Side-chain swaps in a nanobody against ribosomal protein uL23

Target, large ribosomal subunit protein uL23 from Yersinia pestis bv. Antiqua: MIREERLLKVLRSPHVSEKASAAMEKNNTIVLKVAKDATKAEIKAAVQKLFEVEVEDVNTLLVKGKSKRHGQRVGRRSDWKKAYVTLKEGQNLDFIGGAE

Starting nanobody, numbered sequentially along the chain: QVQLVESGGALVQPGGSLRLSCAASGFTSSIIIMRWYRQAPGKEREWVAGIRIKSGRTSYEDSVKGRFTISRDDARNTVYLQMNSLKPEDTAVYYCAALAYDPGPSPGYALYWGQGTQVTVSS

The predicted pose of the binder on its target:
Amino acid sequence: MIREERLLKVLRSPHVSEKASAAMEKNNTIVLKVAKDATKAEIKAAVQKLFEVEVEDVNTLLVKGKSKRHGQRVGRRSDWKKAYVTLKEGQNLDFIGGAE
Amino acid sequence: QVQLVESGGALVQPGGSLRLSCAASGFTSSIIIMRWYRQAPGKEREWVAGIRIKSGRTSYEDSVKGRFTISRDDARNTVYLQMNSLKPEDTAVYYCAALAYDPGPSPGYALYWGQGTQVTVSS
């Protein structure tokens, strides 16, 4: 059983791109940044509970942080997990907040 | 932050109607979904209805479909729950909740709750 405290920490932000917008329109799929240690079951539960939708499928991808220069030392952004969450037919796709 | 205040709870007879209100204040532009929950004595809190603030789309728990209607005002600061054909099993404390997105340094989602308003359906 996944605790509500954990579910609130699983989802980080919507991921916005032209590919993400196309996935939403064509395949009823939302794209999210999630906690790196989040499982597919946790992501499914969080999306269903927080956004009041039924989830058909969850696919995840670990995105490696890019190196960036910081003076003469290389810094790294943290790795993050991308989730592709496919909703059942008829679900509302406009619920995602985040950066506008 | 976000604060929620419910009102409109009352004693009504079976078959009657009642309208609940939930007024949101504070940083209300961060709210993406508002919901009603209810909790009967000795039971767990259960979801009743939700409305997506931007689109106005609504959703309902099966036992209230066709009887309850969630709506919002034009300013999107207040949501309502119109409850018709009330039954004794609808007796509960009704809570308003808001799902908000915080884009700050630690981005994430938060759920805010009101204090609740009592609805009693009894003859």

The structures and binding effects below are computed estimates, and it would take experiments to confirm them.

1. The first step paired R35→S in CDR1 with S55→F in CDR2, and the predicted effect was negative. Binder R35 had formed a salt bridge with target E52 and hydrogen bonds to the backbone of target K49 and L50, while binder S55 had hydrogen-bonded to target D94. Serine lacks arginine's reach and phenylalanine has no hydroxyl, so either swap could have hurt. The variant could not be placed reliably, and the starting design remained the running best.

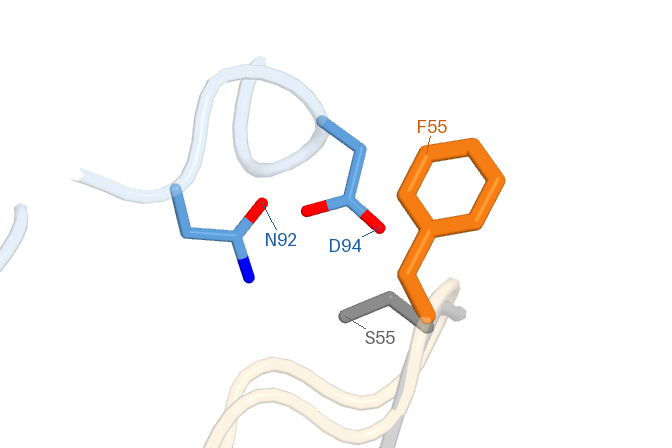
S55→F overlaid on the earlier pose near target N92 and D94, with the old side chain gray, the new one orange and target residues blue. Dashes in these pictures mark polar contacts in a single prediction; the description keeps to bonds found in a majority of the models.

2. R52→W, alone in CDR2, had a strongly positive predicted effect. The arginine had hydrogen-bonded to the backbone of target F51, E52 and N92 and rested on F95. Tryptophan instead lay against target F51, L93, D94 and I96, and binder I32 and Y109 also gained contact with target I96. This largely hydrophobic patch probably suited a broad ring better than a flexible, charged chain. The variant became the running best.

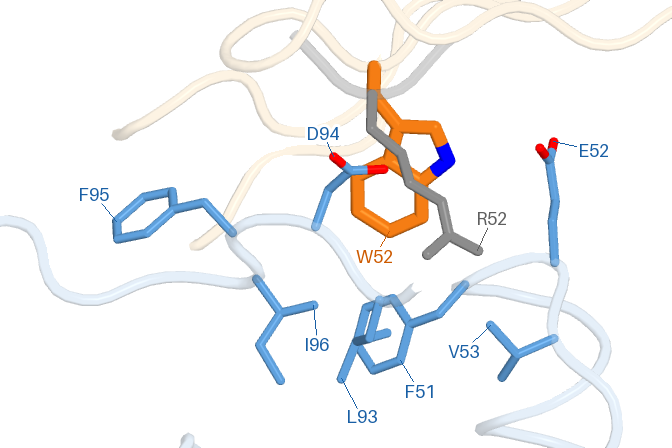
R52→W among target F51, L93, D94, F95 and I96.

3. Combining S55→G with the CDR3 swaps Y101→W, P107→G and Y109→W gave a strongly negative predicted effect. Binder Y101 had covered target S13, P14 and G97, and binder Y109 had sat against target L11, F51 and I96. No dependable pose emerged, but the larger rings may have crowded these sites while the glycines loosened their loops.

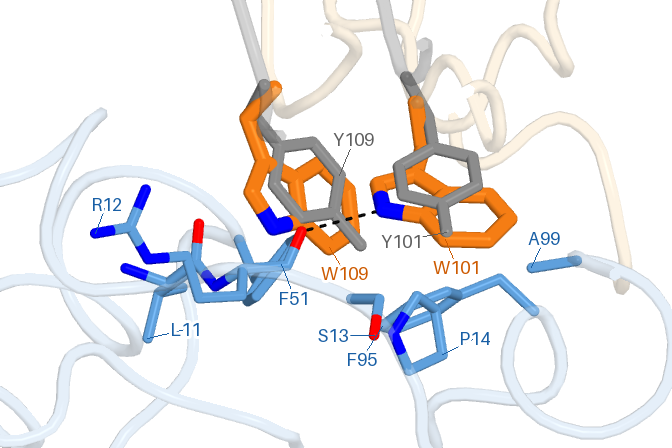
Y109→W and Y101→W near target L11, S13, P14 and F51.

4. The predicted effect of W52→R, A100→S, S106→D and Y109→F together was strongly negative, and the binder's placement became uncertain. Undoing the tryptophan from step 2 was the obvious suspect, although binder position 109 also gave up its hydroxyl, the likely partner for the target I96 backbone. Binder A100 and S106 had made no steady contact.

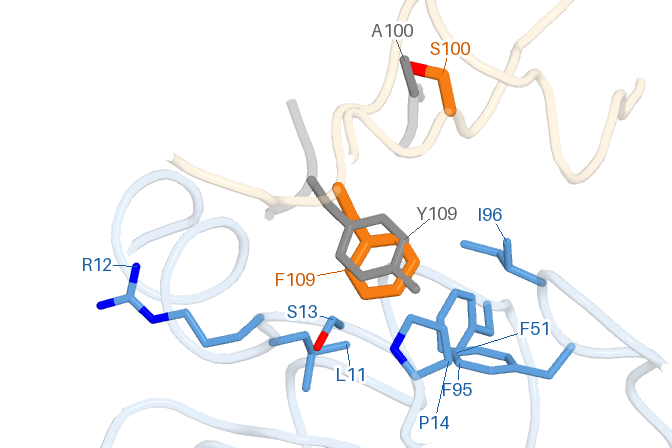
Y109→F and A100→S with target L11, S13, F51 and I96.

5. For R57→N with G108→W, the predicted effect was again strongly negative. Binder R57 had made a salt bridge with target D94 and a hydrogen bond to the target N92 backbone, while binder G108 had paired backbone to backbone with target R12. The new pose was unresolved, but asparagine cannot supply the charge, and tryptophan may have obstructed the close approach that glycine allowed.

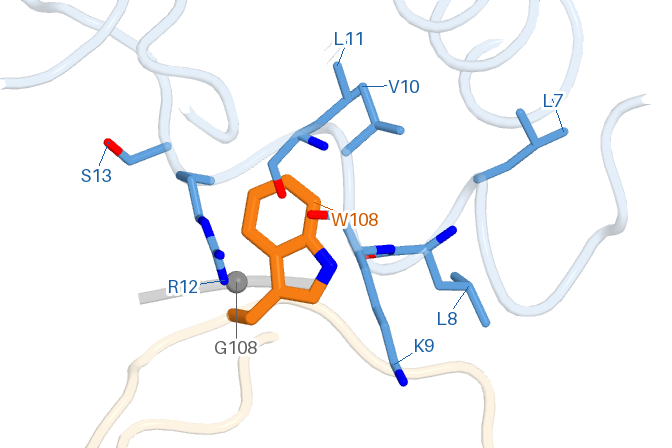
G108→W overlaid on the earlier pose beside target L8, L11 and R12.

6. S55→G and Y109→F, tried as a pair, had a large negative predicted effect and left no trustworthy pose. Each swap removed a hydroxyl from a residue that had hydrogen-bonded to the target, at D94 and the I96 backbone respectively. Since phenylalanine kept the ring, the lost hydrogen bonds or a more flexible CDR2 were plausible causes.

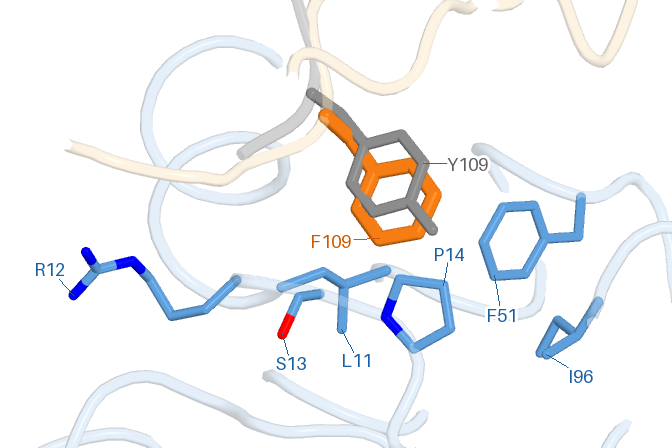
Y109→F near target L11, F51 and I96.

7. With Y101→F and L111→V in CDR3, the predicted effect was positive. Binder F101 kept the tyrosine's contacts with target S13, P14 and G97 and also reached G98, suggesting that a ring without a hydroxyl was enough for this proline and glycine surface. Binder V111 met target L8, as the leucine had. Neither swap could be credited alone, and both entered the running best.

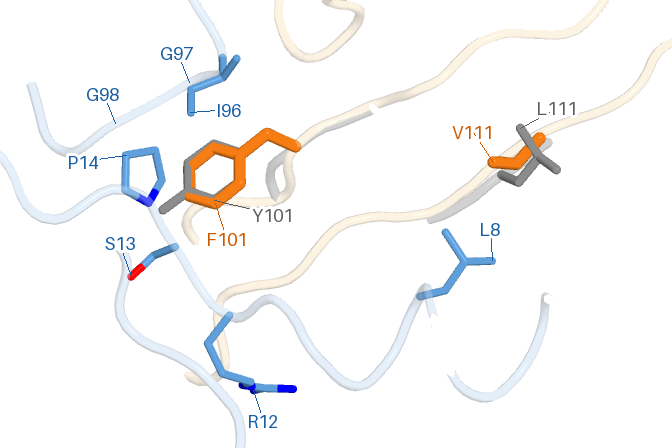
Y101→F and L111→V with target L8, S13, P14, G97 and G98.

8. This step introduced K54→R, S59→R, D102→L and S106→D, and its predicted effect was positive. Binder R54 stayed against target F95 and added a hydrogen bond to the target E100 backbone. Where the serines had made hydrogen bonds, binder R59 formed a salt bridge with target E52, and binder D106 formed one with target R12. Binder position 102 had no steady contact before or after. Better charge pairing probably helped, and all four swaps were carried forward.

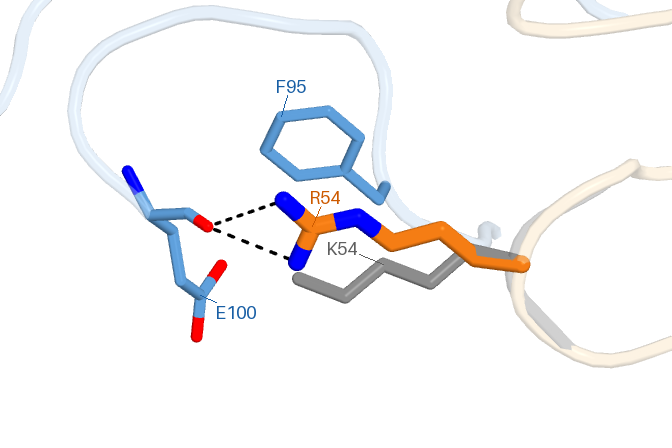
K54→R beside target F95 and E100.

9. S55→N plus Y109→L produced a strongly negative predicted effect. Binder N55 still touched target D94 but lacked the serine's hydrogen bond. Binder L109 kept contact with target L11 and F51 and engaged L8, but the bond to the target I96 backbone disappeared. Binder I32 and W52 also lost target I96, so the new contacts apparently did not make up for a looser hold on that loop.

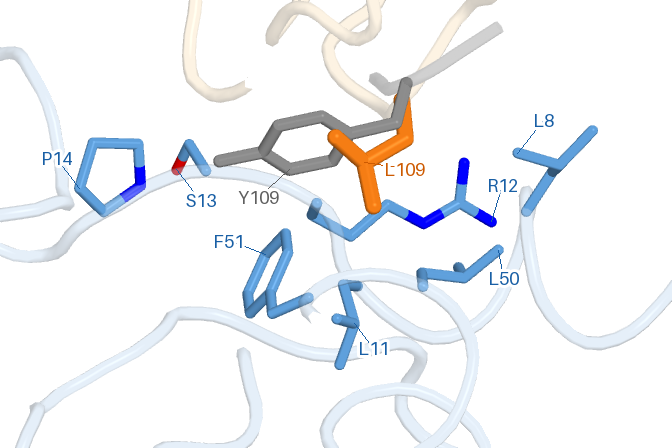
Y109→L among target L8, L11, L50 and F51.

10. When I32→N accompanied W52→Y, the predicted effect was strongly negative. Both new residues found backbone hydrogen bonds, to target G97 and F51 respectively, but neither kept contact with target I96. The pose shifted, and binder R57 lost its salt bridge with target D94. Polar contacts seemed a poor exchange for hydrophobic coverage here.

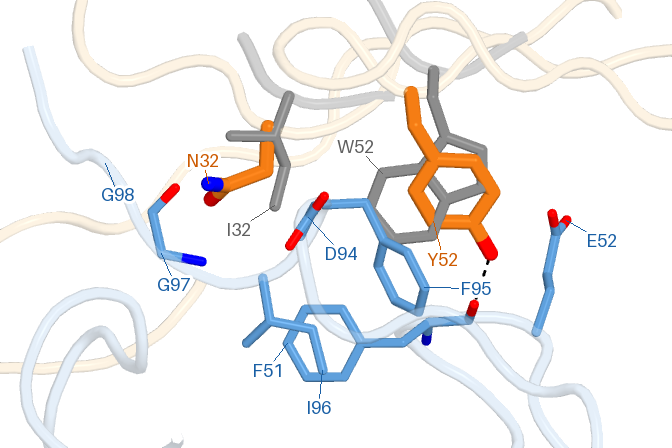
W52→Y and I32→N near target F51, F95, I96 and G97.

11. I32→F and F101→M together had a large negative predicted effect. Binder I32 had nestled against target F95 and I96, where a ring may have been too bulky. Methionine, in turn, lacked the flat face that binder F101 had presented to target P14 and its neighbours. Without a reliable pose, both explanations stayed tentative.

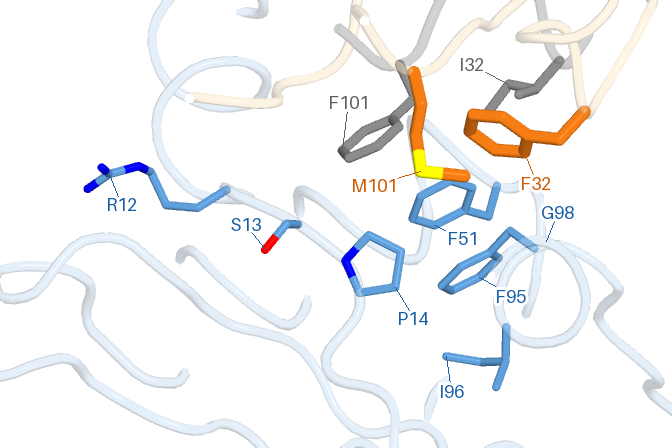
F101→M and I32→F with target S13, P14, F95 and I96.

12. The set G50→N, D106→N, G108→L and Y109→R was strongly negative in its predicted effect. It removed the charge paired with target R12, enlarged the glycine beside that residue's backbone, and put a charge where tyrosine had met hydrophobic target L11 and F51. Binder G50 had made no steady contact. Any of these changes could have contributed, and the binding geometry was left uncertain.

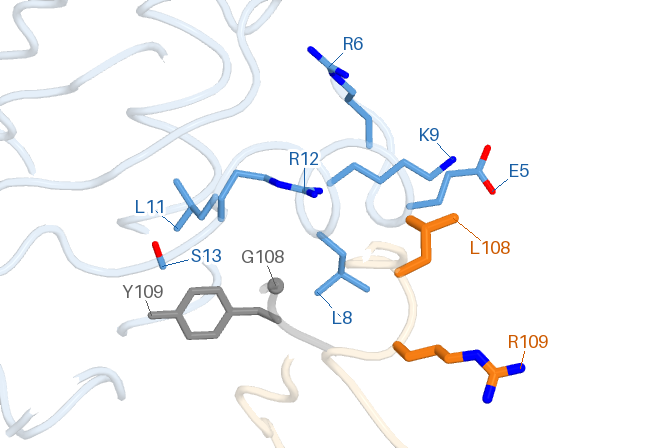
Y109→R and G108→L overlaid on the earlier pose near target L8, L11 and R12.

13. On its own, Y109→T had a strongly negative predicted effect. Threonine hydrogen-bonded to the target L8 backbone and touched L11 and L50, but no longer reached target F51 or I96. In the shifted pose, binder I32 left target F95 and I96, and binder S55 lost its hydrogen bond to target D94. This isolated swap suggested that tyrosine's long reach helped hold the wider interface in position.

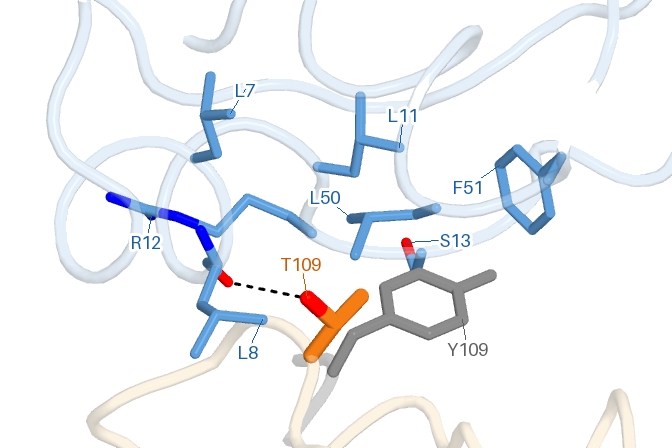
Y109→T among target L8, L11, L50 and F51.

14. Next came R54→W, S55→K, R57→E and G108→Q, with a strongly negative predicted effect and no credible pose. Glutamate at binder position 57 would have faced target D94, plausibly turning attraction into repulsion. The other swaps replaced residues that had hydrogen-bonded to target E100, D94 and R12, so the charge reversal could not take all the blame.

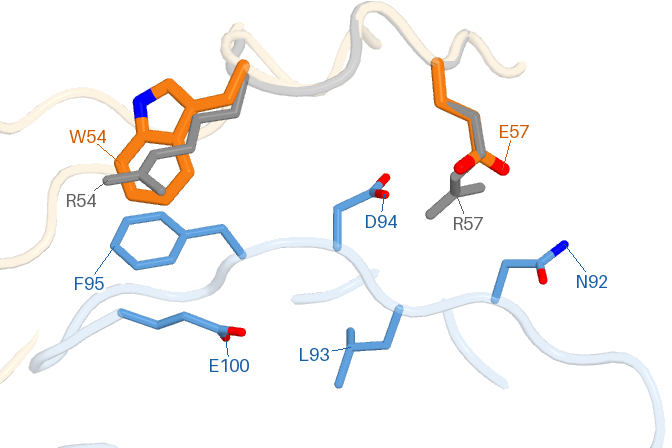
R54→W and R57→E overlaid on the earlier pose near target N92, D94, F95 and E100.

15. The single swap R59→Q had a negative predicted effect. Glutamine still lay against target E52 and hydrogen-bonded to its backbone, but it could not form the salt bridge. With the other contacts preserved, the positive charge itself appeared to matter.

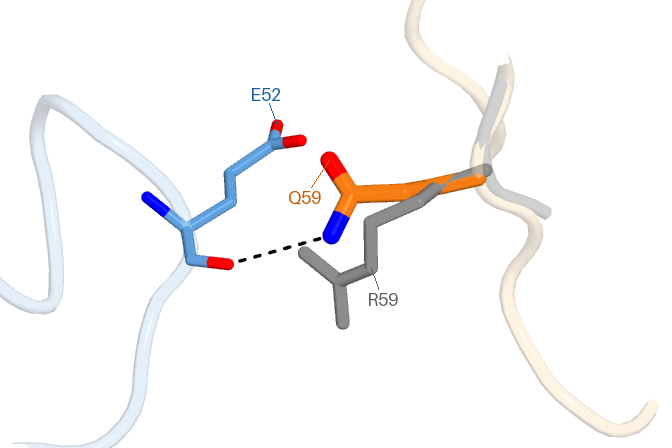
R59→Q beside target E52.

16. For W52→K with Y109→L, the predicted effect was strongly negative, and the binder could not be positioned with confidence. Lysine put a flexible, charged chain where tryptophan had covered target F51, L93 and I96. Leucine had no hydroxyl to offer the target I96 backbone, so both swaps probably undermined the same patch.

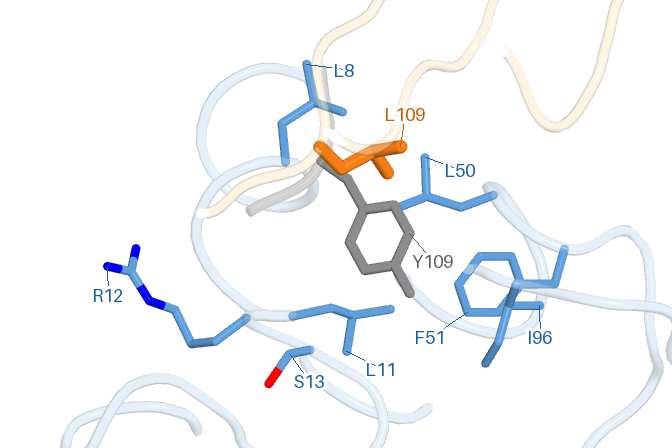
Y109→L overlaid on the earlier pose near target L11, F51 and I96.

17. Making R35→K, L99→R, F101→R and A110→V at once gave a large negative predicted effect. Binder L99 had rested on target L50 and F51, and binder F101 around target P14, surfaces likely ill suited to arginine's charge. Lysine may also have missed binder R35's bond to the target L50 backbone, while binder A110 had only grazed target L8. No clear pose was available to check these ideas.

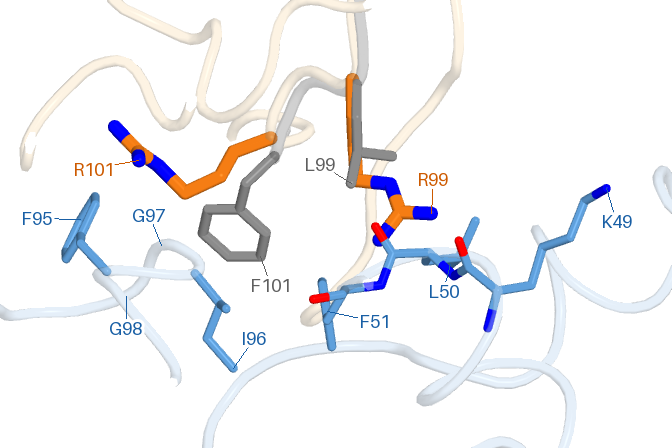
F101→R and L99→R overlaid on the earlier pose near target L50, F51, G97 and G98.

18. R59→L by itself had a strongly negative predicted effect. Leucine lost all of arginine's contacts with target E52 and merely brushed target N92. The penalty exceeded that for glutamine, consistent with a position that benefits from both hydrogen bonding and positive charge.

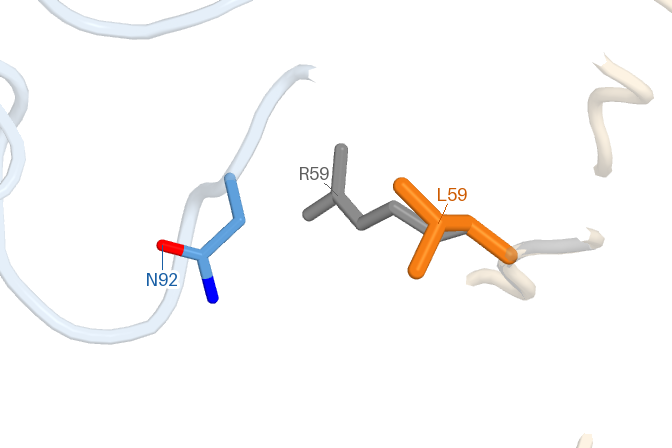
R59→L near target N92, with the old binder overlaid on the new pose.

19. Pairing R35→F with D106→E had a strongly negative predicted effect and yielded no convincing pose. Phenylalanine could reproduce neither binder R35's salt bridge with target E52 nor its hydrogen bond to the target L50 backbone. Glutamate kept the charge that had paired with target R12, making R35→F the likelier cause, though the swaps were not separated.

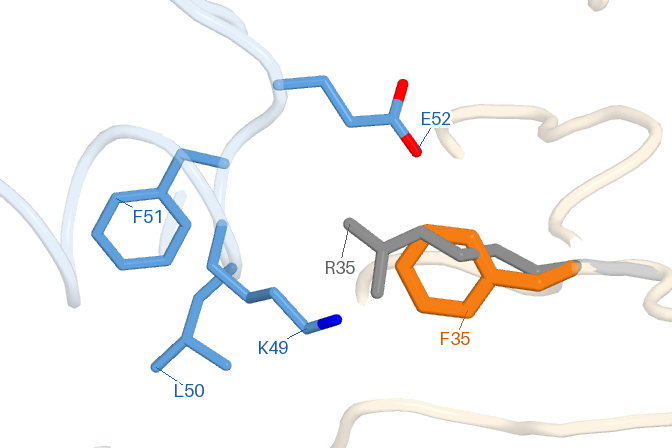
R35→F overlaid on the earlier pose beside target K49, L50, F51 and E52.

The best design overall came from step 8 and carried R52→W, K54→R, S59→R, Y101→F, D102→L, S106→D and L111→V. Against the start, their combined predicted effect was strongly positive, and the interface was modelled with confidence.

Final nanobody: QVQLVESGGALVQPGGSLRLSCAASGFTSSIIIMRWYRQAPGKEREWVAGIWIRSGRTRYEDSVKGRFTISRDDARNTVYLQMNSLKPEDTAVYYCAALAFLPGPDPGYAVYWGQGTQVTVSS

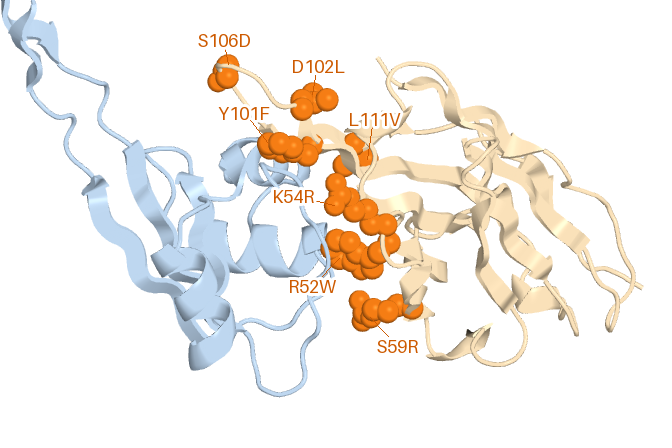
The final complex, with the target pale blue, the binder pale orange and side chains that differ from the start shown as orange spheres.

The predictions favored a binder that covered target F51 and I96 with large aromatic side chains, tryptophan at position 52 and tyrosine at 109, each supported by a single swap. Around them, nonpolar binder residues filled out the interface: I32 on target F95 and I96, L99 on target L50 and F51, F101 on target P14, and V111 on target L8.

They also favored matched charges, with binder R35 and R59 at target E52, binder R57 at target D94 and binder D106 at target R12, although only position 59 was tested alone. Binder R54, S55 and G108 added hydrogen bonds. The changes to avoid, judging mostly from combined swaps, were shrinking binder W52 or Y109, putting charge on the hydrophobic contacts, neutralizing or reversing the salt bridges, and adding bulk at binder G108.